The target was a late competence development ComFB family protein from Bacillaceae: MKVFNAMEPLVAEAINDNWSEFNLPCKCEQCKNDVFALTLNNIQPRYVSKDSGMAYVRAQYFNKQMMANIYVKIAEAVNIVAKNPQCANFQRN

The starting binder was a nanobody (VHH): QVQLQESGGGSVQAGGSLRLSCVASGSNFKLPFADWYRQAPGKQRELVAGINIFGRTNYGDFVKGRFTISRDNAKNTVYLQMDSLKPEDTAVYYCAADVYTEDEGLIEYWGHGTQVTVSS

The site was mostly helical, with residues numbered here sequentially along each chain rather than by an antibody scheme. In the binder's CDR2, Phe54 sat against a largely hydrophobic patch formed by target Asn18, Phe22, Tyr71, Ile74 and Ala75, while Asn52 and Arg56 made hydrogen bonds nearby. CDR1 and CDR3 covered target Gln65, Ala68 and Val72 and formed salt bridges to Lys64, Lys73 and Glu76. All structures and binding effects described here were computed, not measured.

Predicted affinity decreased with the first substitution, F54V, relative to the starting design. The CDR2 phenylalanine had touched the whole hydrophobic patch, and the valine mutant could not be placed reliably. A short, branched side chain probably could not span that surface.

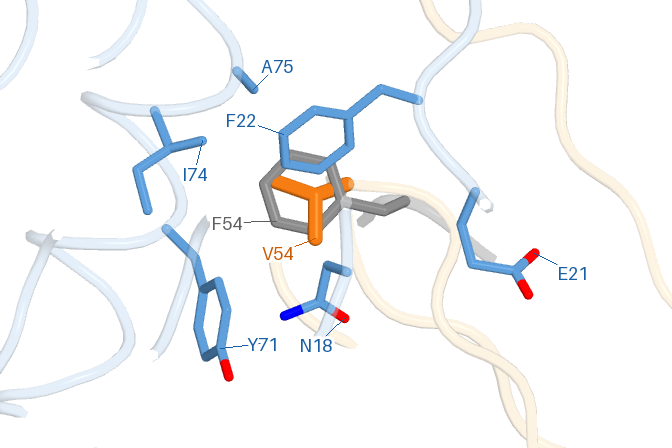
F54V, with the old side chain in gray, the new one in orange, and target Asn18, Phe22, Tyr71, Ile74 and Ala75 in blue. Each close-up shows one of several predicted models, with close polar atoms joined by dashes; a bond that most other predictions lack is treated as absent in the text.

What E102K did to predicted binding was essentially nothing. In CDR3, Glu102 had paired with target Lys73 while lying near the like-charged Glu76, whereas lysine made no lasting contact. Losing an attraction and a repulsion together may have evened out. The starting design remained the current lead.

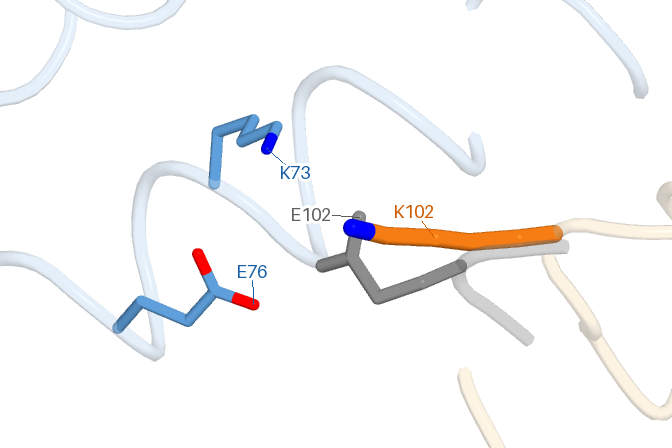
E102K beside target Lys73 and Glu76.

As for D35W, the nanobody ended up binding worse in the model. Asp35 in CDR1 had no consistent target partner, so lost contacts did not explain this. The mutant's placement was uncertain, perhaps because the bulky indole disturbed the neighboring loops.

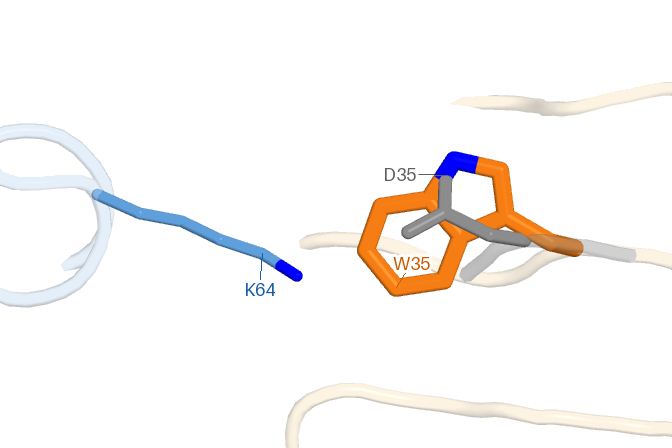
D35W with target Lys64.

The model said P32S weakened the interface. Pro32 in CDR1 had rested on target Ala68, and serine yielded no dependable binding geometry. A small polar residue plausibly gave up both nonpolar contact and the loop stiffness that proline provides.

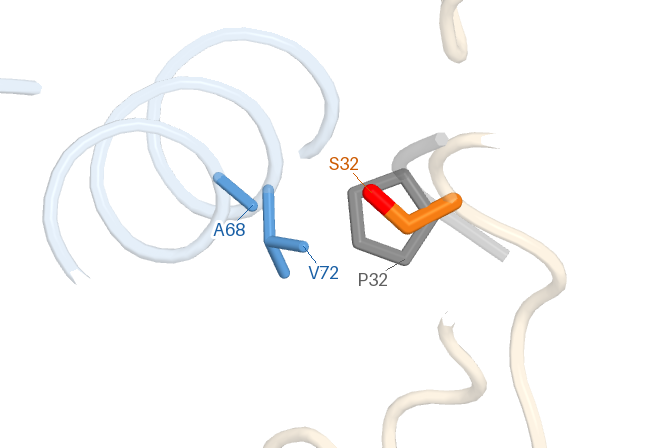
P32S near target Ala68 and Val72.

Computed affinity fell below the current lead's with D35K. As with tryptophan, replacing this apparently idle CDR1 aspartate left the complex poorly defined. Both results suggested that its small size or negative charge mattered, possibly because target Lys64 lay nearby.

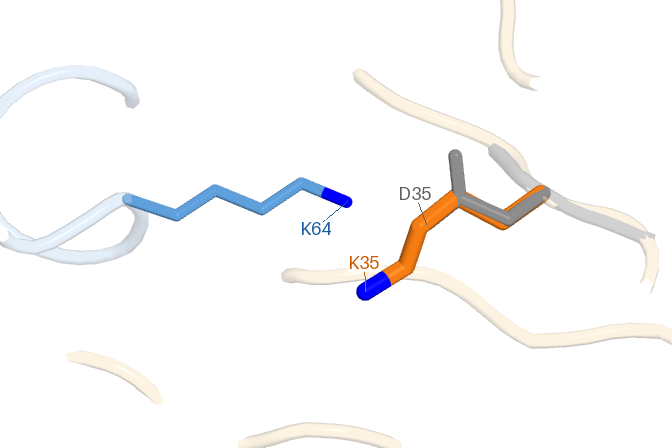
D35K laid onto the current lead's pose, with target Lys64.

The D98K mutant reduced predicted binding. Asp98 in CDR3 had formed a salt bridge with target Lys64, and no convincing arrangement emerged after the charge reversal. It likely put two positive groups where opposite charges had attracted each other.

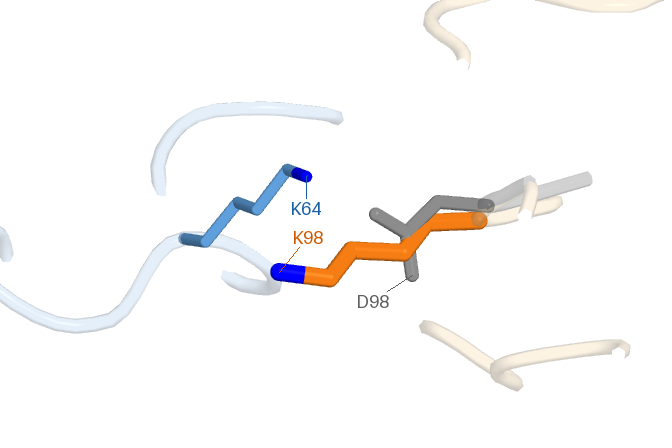
D98K overlaid on the current lead's pose, beside target Lys64.

With D98E, the nanobody was expected to bind about as well as before. The longer glutamate lay against target Lys64 and Gln65 without the salt bridge, and binder Lys30 lost its bridge to target Glu76. Keeping the negative charge seemed to matter more than the exact pairing. The substitution was not carried forward.

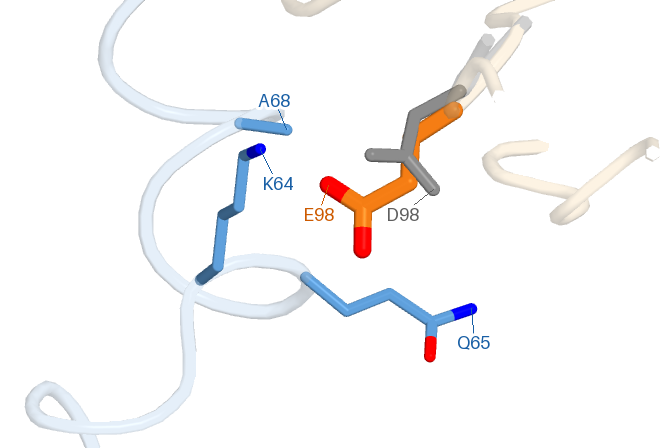
D98E with target Lys64, Gln65 and Ala68.

According to the model, F33T, F54I and L106F together weakened the interface. Phe33 in CDR1 had contacted target Lys64, Ala68 and Tyr71, Phe54 had covered the hydrophobic patch, and Leu106 in CDR3 had met target Gln65 and Ala68. With all three loops changed and no trustworthy complex, no single substitution could be blamed.

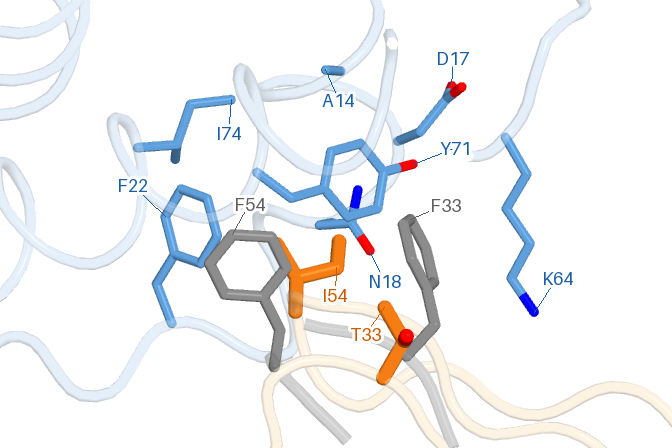
F54I and F33T laid onto the current lead's pose, with target Asn18, Phe22, Lys64, Tyr71 and Ile74.

Predicted affinity increased with P32I. Where proline had reached only target Ala68, isoleucine also touched Tyr71 and Val72. The wider hydrophobic contact apparently outweighed the loss of binder Leu106's backbone hydrogen bond to target Gln65, and a preference for nonpolar bulk also fitted the serine result. This mutant became the current lead.

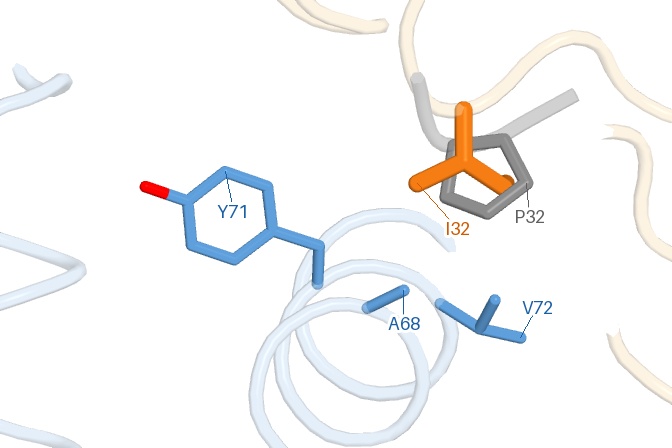
P32I against target Ala68, Tyr71 and Val72.

R56K did essentially nothing to computed binding. In CDR2, lysine kept arginine's hydrogen bond to the backbone of target Asp17, though not its packing against that residue. Either long, positive side chain seemed adequate, and the current lead kept arginine.

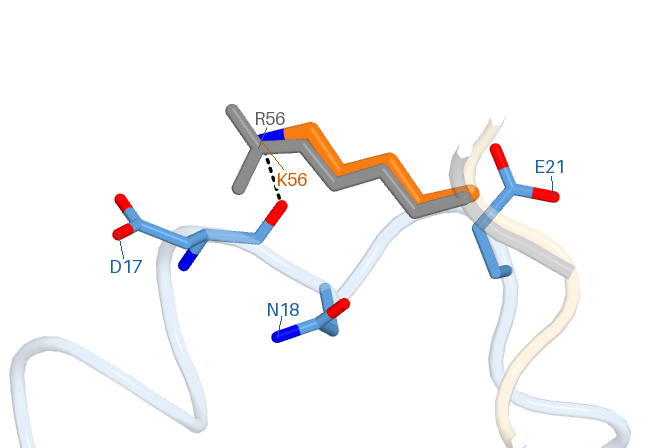
R56K near target Asp17, Asn18 and Glu21.

As for F33E, R56K and G105N together, the nanobody ended up binding far better in the prediction. Glu33 gave up phenylalanine's contacts with target Lys64, Ala68 and Tyr71 and found no stable replacement. Lys56 kept the bond to target Asp17 and leaned on Glu21, while Asn105 in CDR3 just grazed target Gln65, where glycine had made no regular contact.

Elsewhere, binder Tyr100 gained packing on target Ala68 and a hydrogen bond to Asn69, and binder Lys30 reached target Val72. Binder Asn52 lost contact with target Tyr71, and binder Asp35 lost a salt bridge to target Lys64 that had been present in the P32I design. The loops may have settled into a better fit, but no single substitution could be credited, and R56K alone had been neutral. All three entered the current lead.

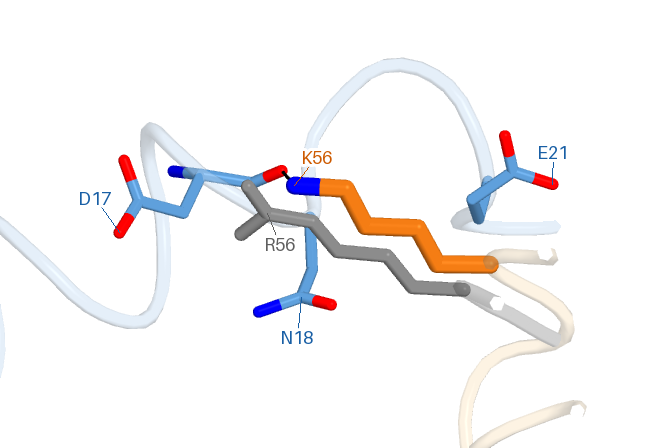
R56K in the triple mutant, with target Asp17, Asn18 and Glu21.

The model said K30L strengthened the interface. Both side chains at this CDR1 position contacted target Val72, but leucine presumably suited valine better by offering a nonpolar surface without a charge to keep solvated. Binder Lys56 lost its contact with target Glu21. K30L joined the current lead.

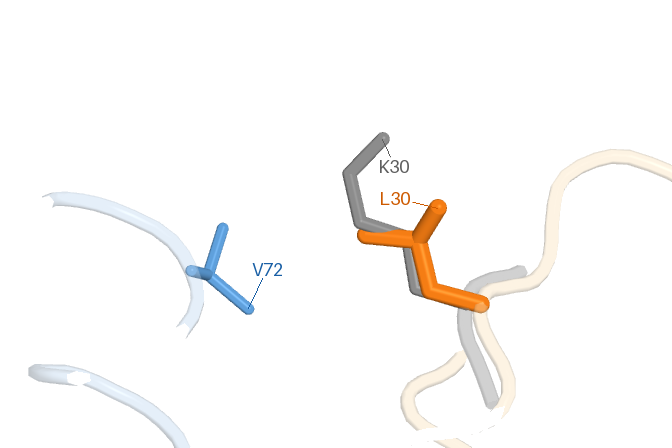
K30L beside target Val72.

Relative to that design, predicted affinity decreased with K56Y. Tyrosine lay against target Glu21 but dropped lysine's hydrogen bond to the Asp17 backbone. A flexible, positive donor probably suited this acidic edge better than an aromatic ring.

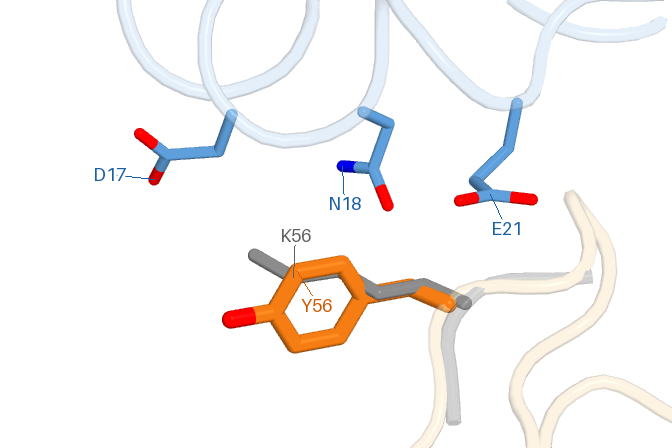
K56Y with target Asp17, Asn18 and Glu21.

What F54A, G55A and L106I did together was sharply reduce modelled binding. Phe54 had covered the hydrophobic patch, and neighboring Gly55 had brushed target Glu21. Leu106 had contacted target Lys64, Gln65 and Ala68, with its backbone bond to Gln65 restored in the current lead. The mutant had no reliable placement, and although losing the ring was a likely contributor, the substitutions could not be separated.

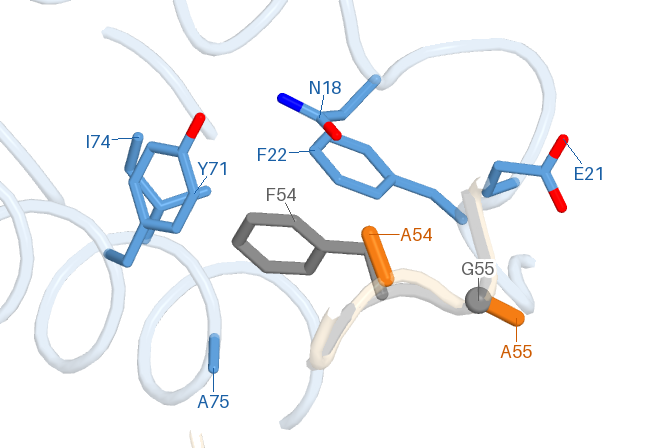
F54A and G55A overlaid on the current lead's pose, with target Glu21, Phe22, Tyr71 and Ile74.

With L106N, the nanobody ended up binding far worse in the model. Leucine had lain across target Lys64, Gln65 and Ala68, whereas the asparagine complex was too uncertain to interpret. Since asparagine could in principle make the same backbone hydrogen bond, lost hydrophobic packing was the likelier cause.

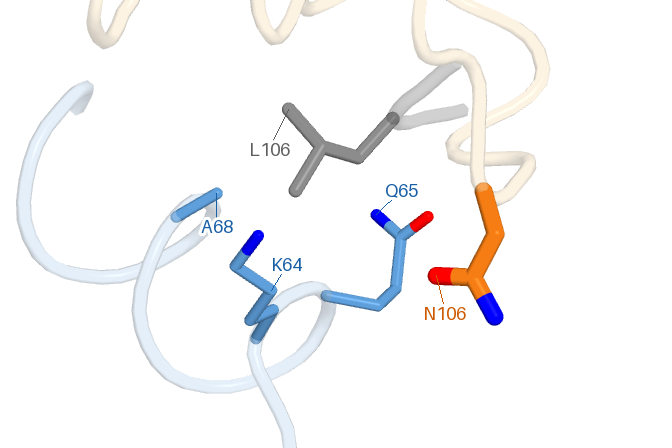
L106N laid onto the current lead's pose, with target Lys64, Gln65 and Ala68.

The calculation indicated that F54T, K56S and N105Q greatly weakened the interface. They replaced the ring on the hydrophobic patch, the lysine bonded to target Asp17 and the asparagine skimming target Gln65, leaving no well-defined complex. Shortening two CDR2 contact residues offered a plausible explanation, though no individual effect was isolated.

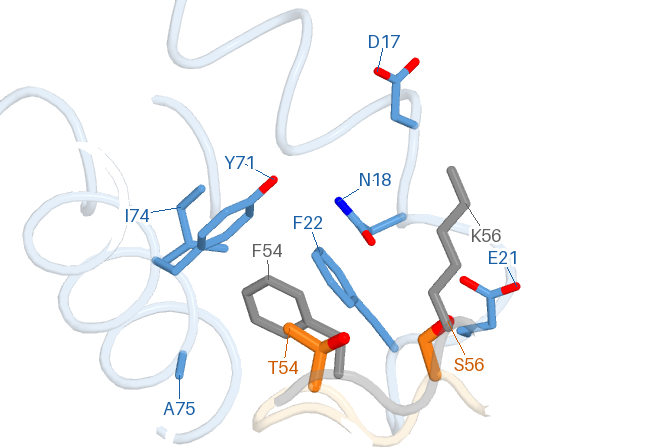
F54T and K56S near target Asp17, Asn18, Phe22, Tyr71 and Ile74.

Computed affinity decreased with F54Y. Tyrosine kept all of phenylalanine's partners and added a hydrogen bond to the backbone of target Tyr71. Meanwhile, binder Ile53 lost contact with that residue, and binder Lys56 regained target Glu21. Burying the hydroxyl, or shifting the loop to accommodate it, may have cost more than the new bond returned.

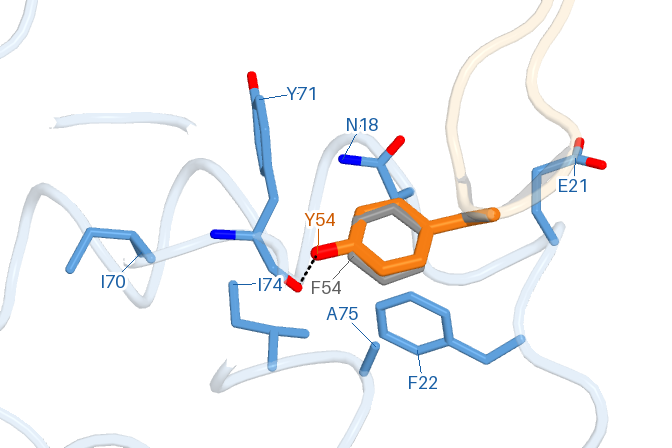
F54Y among target Asn18, Phe22, Tyr71, Ile74 and Ala75.

The mutant combining I32L, F54L and K56R reduced predicted binding by a wide margin. Leu32 still touched target Ala68, as Ile32 did in the current lead, and Leu54 met the same residues as phenylalanine. Arg56 kept the bond to target Asp17 and added Asn18, while binder Ile53 gained target Ala75. These contacts did not explain the drop, though the leucines may have fitted less snugly.

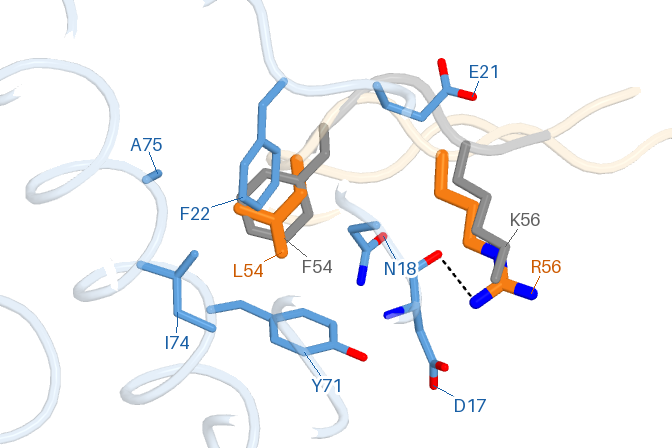
F54L and K56R with target Asp17, Asn18, Phe22, Tyr71 and Ala75.

The best design overall carried K30L, P32I, F33E, R56K and G105N, and was predicted to bind far better than the starting nanobody, with a confidently modelled interface: QVQLQESGGGSVQAGGSLRLSCVASGSNFLLIEADWYRQAPGKQRELVAGINIFGKTNYGDFVKGRFTISRDNAKNTVYLQMDSLKPEDTAVYYCAADVYTEDENLIEYWGHGTQVTVSS

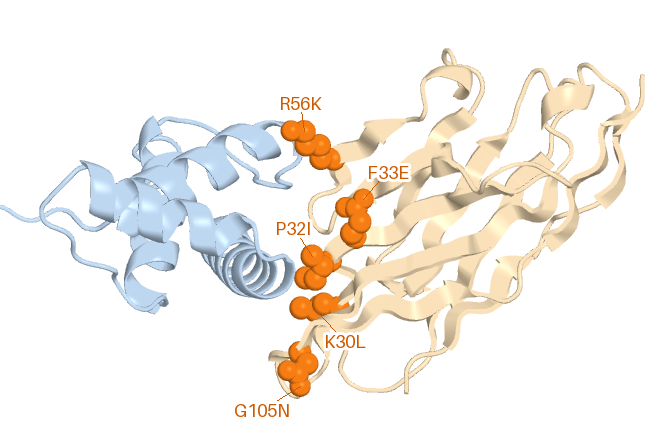
The final complex, with the target in pale blue, the binder in pale orange and the substituted side chains as orange spheres.

For this target, the predictions favored a hydrophobic center built on binder Phe54, against the target's Phe22, Tyr71 and Ile74 patch, and binder Leu106, across target Lys64, Gln65 and Ala68. Aliphatic side chains at binder positions 30 and 32 helped over target Val72 and Ala68. Around that center, the models preferred an acid at binder position 98 facing target Lys64, and lysine or arginine at 56 for the target's Asp17 backbone. Binder Asn52 and Tyr100 supplied hydrogen bonds to target Asn18 and Asn69 but were never varied, while Glu33 and Asn105 were supported only as part of a combination.

The changes to avoid in the binder, on these predictions, were small polar residues at 32 or 106, a positive charge at 98, tryptophan or lysine at 35, and tyrosine at 56. Every mutant that replaced Phe54 was also predicted to bind worse, even the one that merely added a hydroxyl and gained a hydrogen bond.